Client: What surface of the target, a T9SS type A sorting domain-containing protein from Bacteroides cellulosilyticus, does my nanobody cover?
Target: MYRSIDINKEGNIKIKYELKQNNDISLLLYDLEGRQLFAKSAVSQLSGHYHETIQIEKQSRGKYLLIIIVGDKKYVEKIVKF
Starting nanobody: QVQLVESGGRLVQTGGSLRLSCAASGDIDSDTDFGWFRQAPGKEREFVAAIIGIVDYIYYADSVAGRFTISRDNAKNTVALQMNSLKPEDTAIYYCAASPPFTRSRGYAYWGQGTQVTVSS

Predicted starting complex, target first:
Amino acid sequence: MYRSIDINKEGNIKIKYELKQNNDISLLLYDLEGRQLFAKSAVSQLSGHYHETIQIEKQSRGKYLLIIIVGDKKYVEKIVKF
Amino acid sequence: QVQLVESGGRLVQTGGSLRLSCAASGDIDSDTDFGWFRQAPGKEREFVAAIIGIVDYIYYADSVAGRFTISRDNAKNTVALQMNSLKPEDTAIYYCAASPPFTRSRGYAYWGQGTQVTVSS
Repeated sequence: MYRSIDINKEGNIKIKYELKQNNDISLLLYDLEGRQLFAKSAVSQLSGHYHETIQIEKQSRGKYLLIIIVGDKKYVEKIVKF
Repeated sequence: QVQLVESGGRLVQTGGSLRLSCAASGDIDSDTDFGWFRQAPGKEREFVAAIIGIVDYIYYADSVAGRFTISRDNAKNTVALQMNSLKPEDTAIYYCAASPPFTRSRGYAYWGQGTQVTVSS
């Protein structure tokens, strides 16, 4: 699955992804203590290109875990906030 | 809608081992996140270990890494914390915490009552 994850100048996570066909999509973000900071999902989302911004400017510096679920496929991305 | 009951806390000697258990009931599935936290007298509650249920990803606090192991038995809806090489600094009330995935709440939604662990010299 095409995806791009960046942290912008404000310290927020920018996620770009493509769905090549209609599918279920979920986005989850966790901190270093396993706390869920963000969760969003959609059933049968149309194919296309999507953008999501997760605001973490007030969260501590450190490592975060972003989980992207497309249908039954799970992608785990490690993100470092400086 | 979720109840958590910790058990297994007791007095142990430095260098000893102890296994804590957290029994979960209610609206629980294999995707539920679990965590262990602890609070010593006069200190703030601190993170110990967690499992992110949907991907089985495990975290440990640096202070316990290599000594403690978190595990989950989905058939029994229990989460365990195996504590080895115990130190007096590990003395605390240990709390189990849980949250279903895909919630709008931040952090852990449900907490147990705690179980006391005391590590003596």

Consultant: It covers a strand face bearing the target's Leu28, Tyr30, Leu65, Ile67 and Ile69, flanked by Lys74 and Lys78, plus the loop from Leu32 to Gln36. All structures and outcomes here are computed, not measured. Numbering runs sequentially along each chain, without an antibody scheme.

Client: What do Y57R, Y59M and P101L do to the nanobody?

Consultant: This variant scores above the start and becomes the parent sequence. In CDR3, Leu101 reaches the target's Leu28, perhaps adding hydrophobic burial. That or another effect must offset CDR2, where Met59 loses a hydrogen bond to the target's Asp31 backbone and Arg57 puts positive charge beside its Lys78.

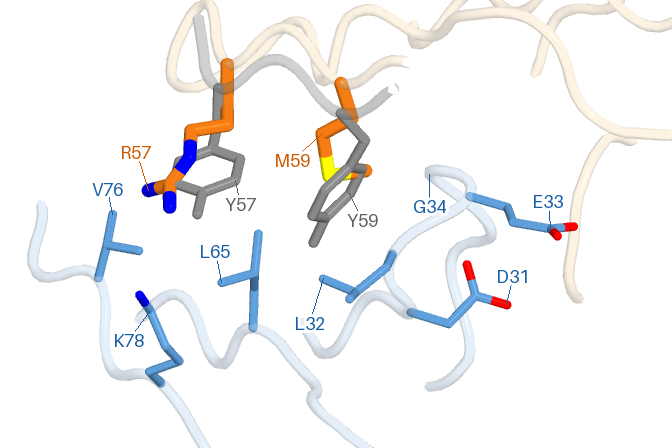
Y59M and Y57R near target Asp31, Leu32, Leu65 and Lys78, with old side chains gray, new ones orange and target residues blue. Throughout, dashed lines are the polar contacts of just the one model drawn; the description keeps to bonds found in a majority of the models.

Client: And I52L, I54V and G107V?

Consultant: They score far below the parent sequence, with no reliable pose. The isoleucines normally rest against the target's Tyr30, Ile69 and Lys74, and Gly107 pairs with its Gln36 backbone; any of these fits might be disturbed.

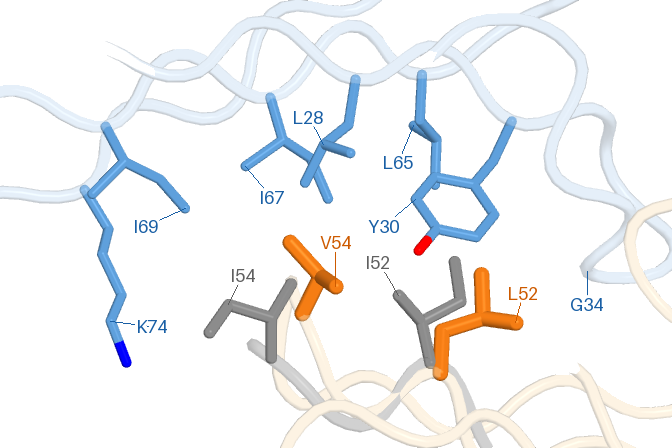
I54V and I52L overlaid on the earlier pose, near target Tyr30, Ile69 and Lys74.

Client: How about A50K, F102L and Y108N?

Consultant: The variant scores far below, and its placement is uncertain. It removes the Phe102 ring from the target's Leu28 patch and the Tyr108 ring from its Glu33 to Arg35 loop, plausibly weakening CDR3's hold.

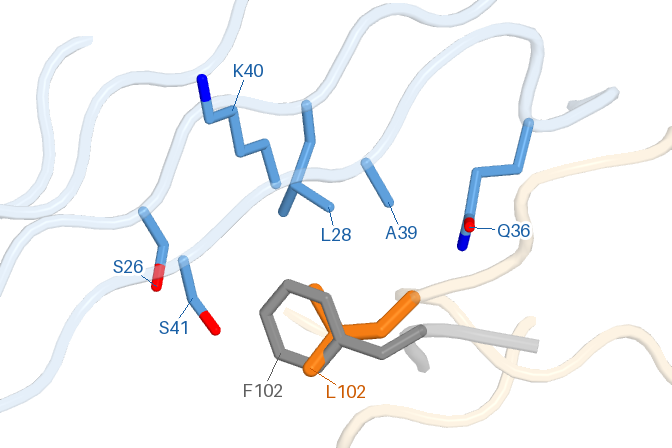
F102L overlaid on the earlier pose, near target Ser26, Leu28 and Ala39.

Client: What of L101F, F102H, T103S and R106E?

Consultant: Together they score far below the parent sequence. Phe101 still meets the target's Leu28, but His102 only grazes its Ala39, suggesting that a polar ring suits this patch poorly.

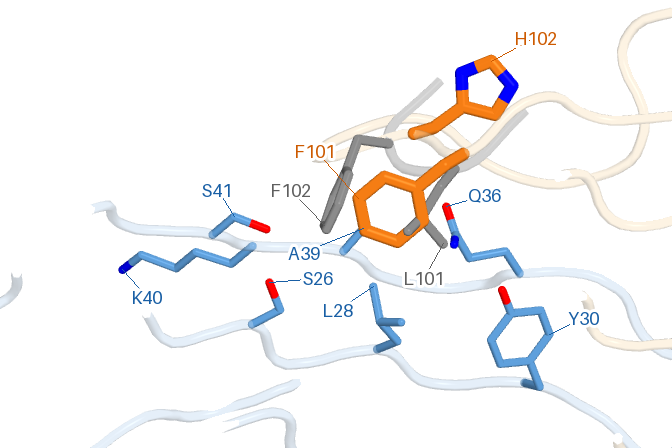
F102H and L101F near target Ser26, Leu28 and Ala39.

Client: Suppose I make A50N, G107Y and Y108R?

Consultant: That scores far below. Neither Tyr107 nor Arg108 holds the target steadily, so the backbone bonds to its Glu33, Gly34 and Gln36 disappear. Its Arg35 may also repel the new arginine.

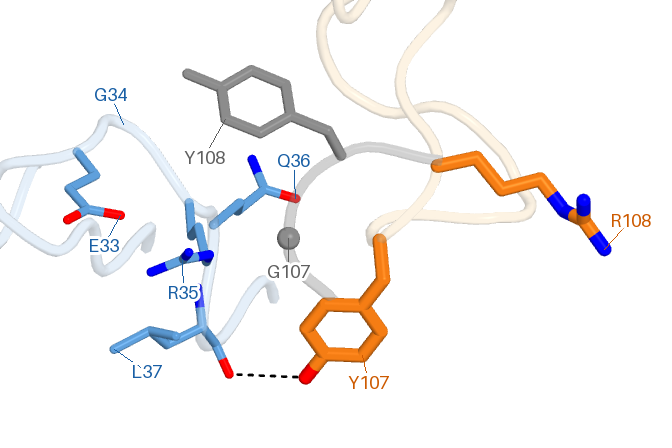
Y108R and G107Y beside the target's loop from Glu33 to Gln36.

Client: Where do R57Q, L101G, T103S and G107L land?

Consultant: They score far below the parent sequence. Gly101 and Ser103 gain backbone bonds to the target's Gln36, but position 101 leaves its Leu28, Leu107 disengages and Tyr108 releases its Gly34. Gln57 stays on the target's Leu65, and removing the charge clash evidently cannot compensate.

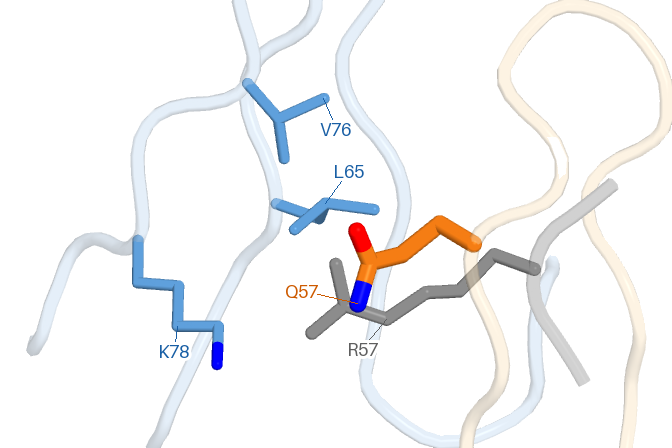
R57Q near target Leu65 and Lys78.

Client: What happens with R57Y, L101P, T103S and R106T?

Consultant: This combination scores above, and becomes the parent sequence. The restored Tyr57 lies against the target's Leu65 and Lys78 without repulsion, and Pro101 returns. Ser103 and Phe102 make backbone bonds to the target's Gln36, while Thr106 meets its Leu37. No single change can take the credit.

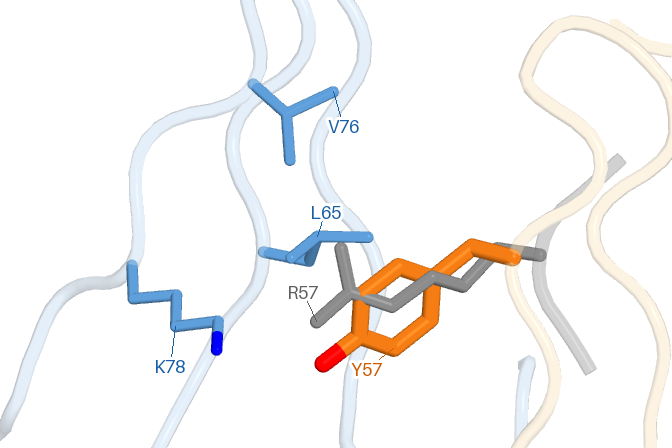
R57Y near target Leu65, Val76 and Lys78.

Client: And D31E, D33N, M59Y and P100K?

Consultant: The variant scores level with the parent sequence, which stays. Tyr59 regains its bond to the target's Asp31 backbone, while Thr106 leaves its Leu37. In CDR1, Asn33 holds the target's Tyr30 as aspartate does. The binder's Glu31 and Lys100 contribute little contact.

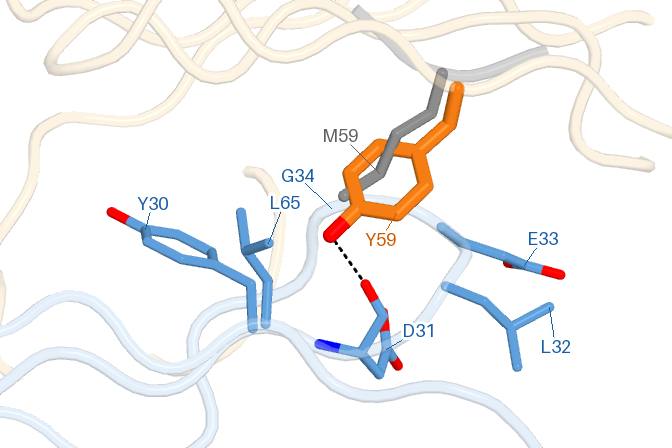
M59Y near target Asp31, Leu32 and Gly34.

Client: How do I52T, I54V, F102D and Y108F fare?

Consultant: They score far below, and no dependable pose emerges. Possible costs include less hydrophobic surface in CDR2, an acid facing the target's Leu28, and losing the tyrosine hydroxyl beside its loop backbone.

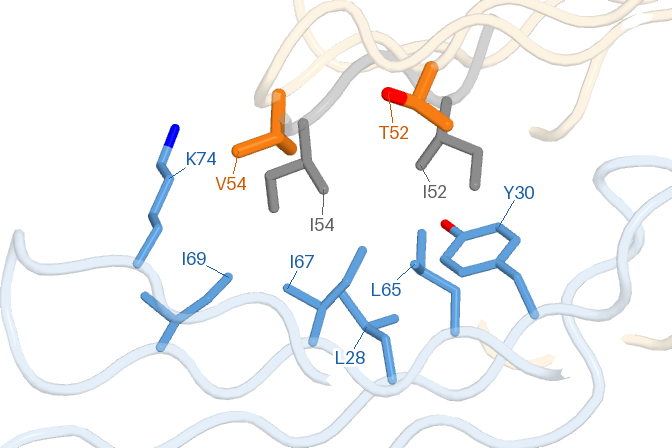
I54V and I52T overlaid on the earlier pose, near target Leu28, Tyr30 and Ile69.

Client: What about T106K, G107S and Y108G?

Consultant: This set scores far below the parent sequence. The changed stretch loses steady contact with the target from Glu33 to Leu37, and Phe102 drops its bond to the target's Gln36, suggesting a wider loosening of CDR3.

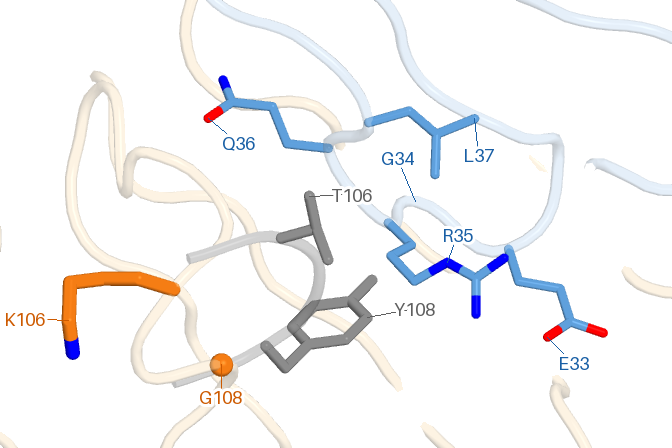
Y108G and T106K beside target Glu33 through Leu37.

Client: And M59Y, S103T and G107S?

Consultant: The result scores below. Thr103 keeps the bond to the target's Gln36, but Ser107 loses its own, and Tyr108 no longer leans on the target's Gly34 and Arg35. Since M59Y also appears in the level variant, Ser107 is a likelier suspect.

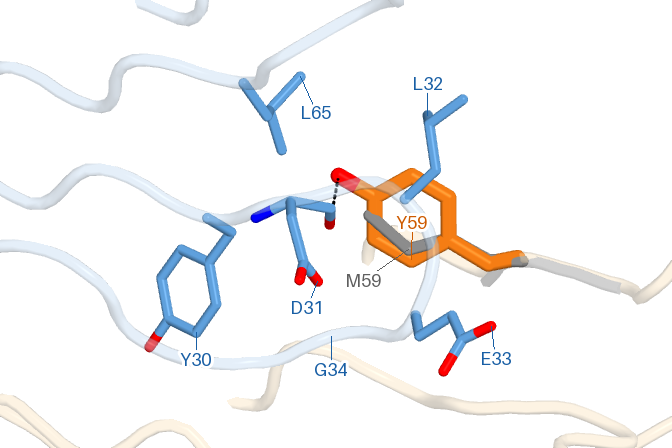
M59Y near target Tyr30, Asp31 and Leu32.

Client: What comes of P101Y, T106K and G107W?

Consultant: They score below the parent sequence. Tyr101 reaches the target's Leu28 and Ile69, and Trp107 its Arg35. However, Ile54 leaves that leucine, Phe102 and position 107 lose bonds to the target's Gln36, and Tyr108 to its Glu33. The added bulk seems to displace existing contacts.

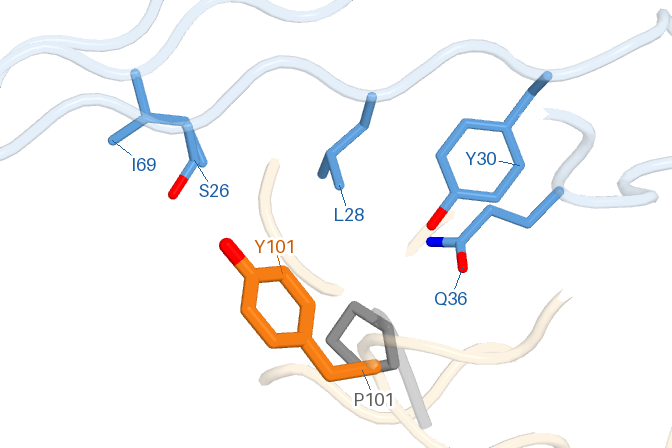
P101Y near target Leu28, Gln36 and Ile69.

Client: How about D33N, P100K and G107D?

Consultant: Scoring above the parent sequence, this variant replaces it. Asp107 trades glycine's backbone pairing for a salt bridge to the target's Arg35, and Thr106 now pairs with its Gln36. D33N and P100K keep their contacts and also appear in the level variant, which points toward Asp107 without isolating it.

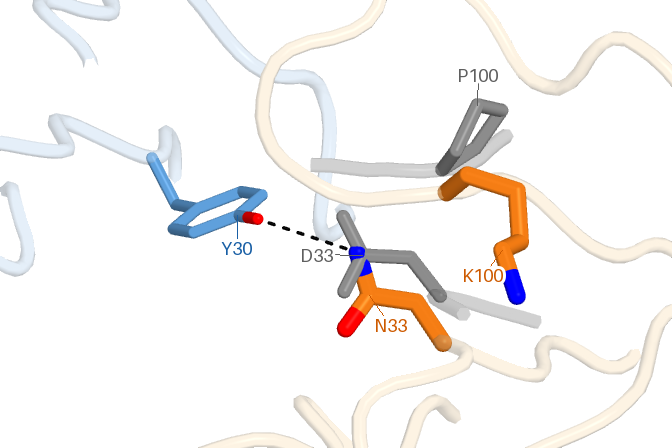
D33N and P100K, shown with target Tyr30.

Client: What do I54R, Y57L and Y108G give?

Consultant: The variant scores far below, without a trustworthy pose. Arginine would bring charge to the target's hydrophobic Leu28 and Ile69, beside its Lys74, and the tyrosine rings on its Lys78 and Gly34 are gone.

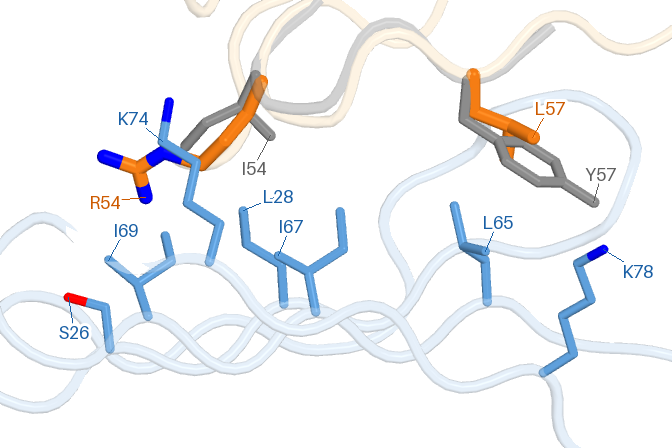
I54R and Y57L overlaid on the earlier pose, near target Ile69, Lys74 and Lys78.

Client: And A50F, I54V and S103K?

Consultant: These score below the parent sequence. Val54 keeps its bond to the target's Lys74 and touches its Ile67, but leaves Leu28 and Ile69, perhaps being too short. Phe50 takes over the target's Gly34 from Ile52, while Lys103 preserves the backbone bond to its Gln36.

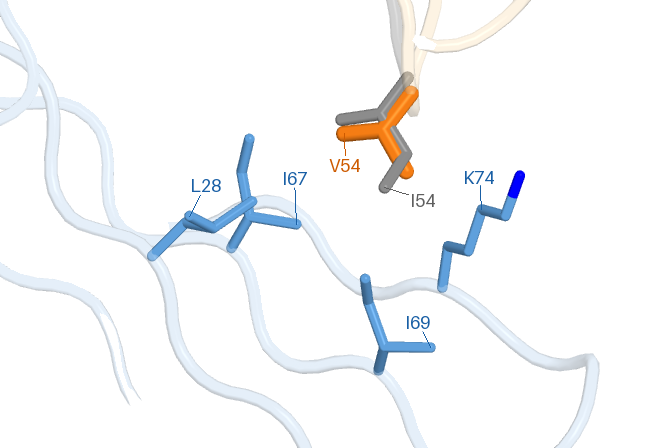
I54V near target Leu28, Ile67, Ile69 and Lys74.

Client: What about I52S, P101S, F102L and D107P?

Consultant: That variant scores far below, and cannot be placed with confidence. It reduces the hydrophobic surface facing the target's Tyr30 and Leu28 and removes the acid for its Arg35; any of these could matter.

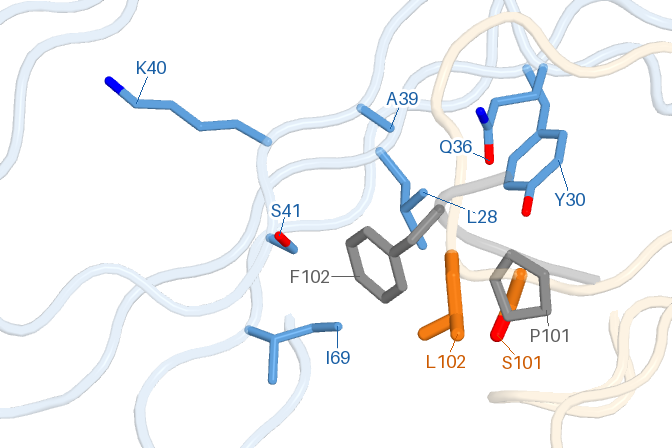
F102L and P101S overlaid on the earlier pose, near target Leu28, Gln36 and Ala39.

Client: Where do D31E, Y57N and F102L fall?

Consultant: They score far below the parent sequence. Leu102 retains the target's Leu28 but misses its Ser26 and Ala39, and Asn57 retains its Leu65 but misses Lys78. Smaller side chains apparently cannot span what the rings cover.

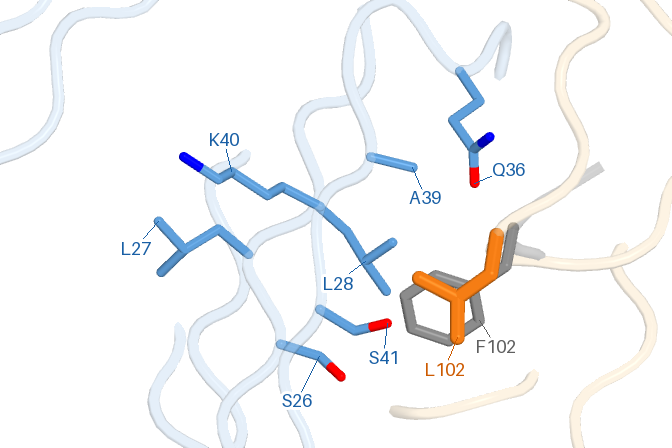
F102L near target Ser26, Leu28 and Ala39.

Client: And I52R, P101A, F102T and S103I?

Consultant: The set scores far below, with no convincing pose. Arginine may crowd the target's Tyr30, and threonine would probably leave much of its Leu28 patch uncovered.

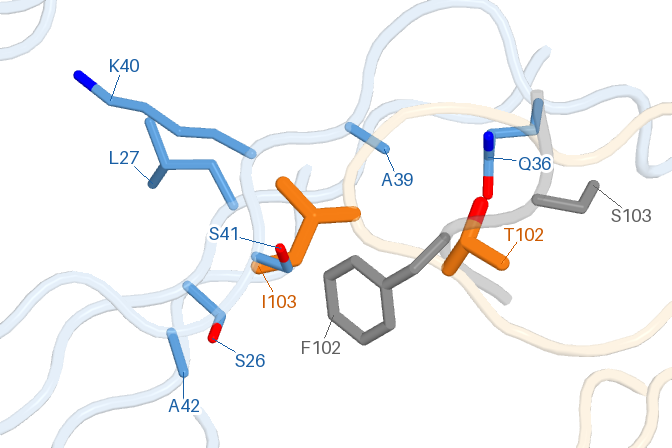
F102T and S103I overlaid on the earlier pose, near target Ser26, Gln36 and Ala39.

Client: Which design comes out best?

Consultant: The one carrying D33N, Y59M, P100K, T103S, R106T and G107D, which scores far above the start with a confidently predicted interface.
Final nanobody: QVQLVESGGRLVQTGGSLRLSCAASGDIDSDTNFGWFRQAPGKEREFVAAIIGIVDYIMYADSVAGRFTISRDNAKNTVALQMNSLKPEDTAIYYCAASKPFSRSTDYAYWGQGTQVTVSS

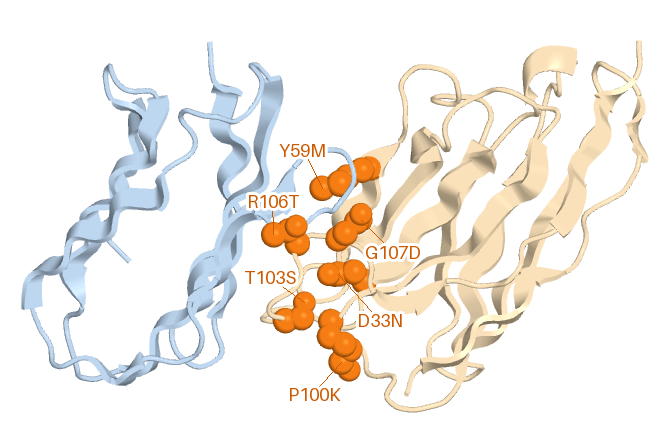
The final complex, with target pale blue, binder pale orange and side chains differing from the start as orange spheres.

Client: What does this target want from a binder?

Consultant: The predictions favor hydrophobic cover of its strand face: binder Ile52 on Tyr30, Ile54 on Leu28 and Ile69, Val55 on Ile67 and Val76, Tyr57 across Leu65 and Lys78, and Phe102 across Ser26, Leu28 and Ala39. Along its loop, they favor binder Tyr108 bonding to the Glu33 backbone, an acid at 107 for Arg35, and backbone bonds from 102, 103 and 106 to Gln36. Binder position 33 accepts aspartate or asparagine against the target's Tyr30.

They disfavor replacing the binder's Ile52, Ile54, Phe102 or Tyr108, or putting uncharged residues other than glycine at 107. Because changes always come in groups, each preference remains an inference.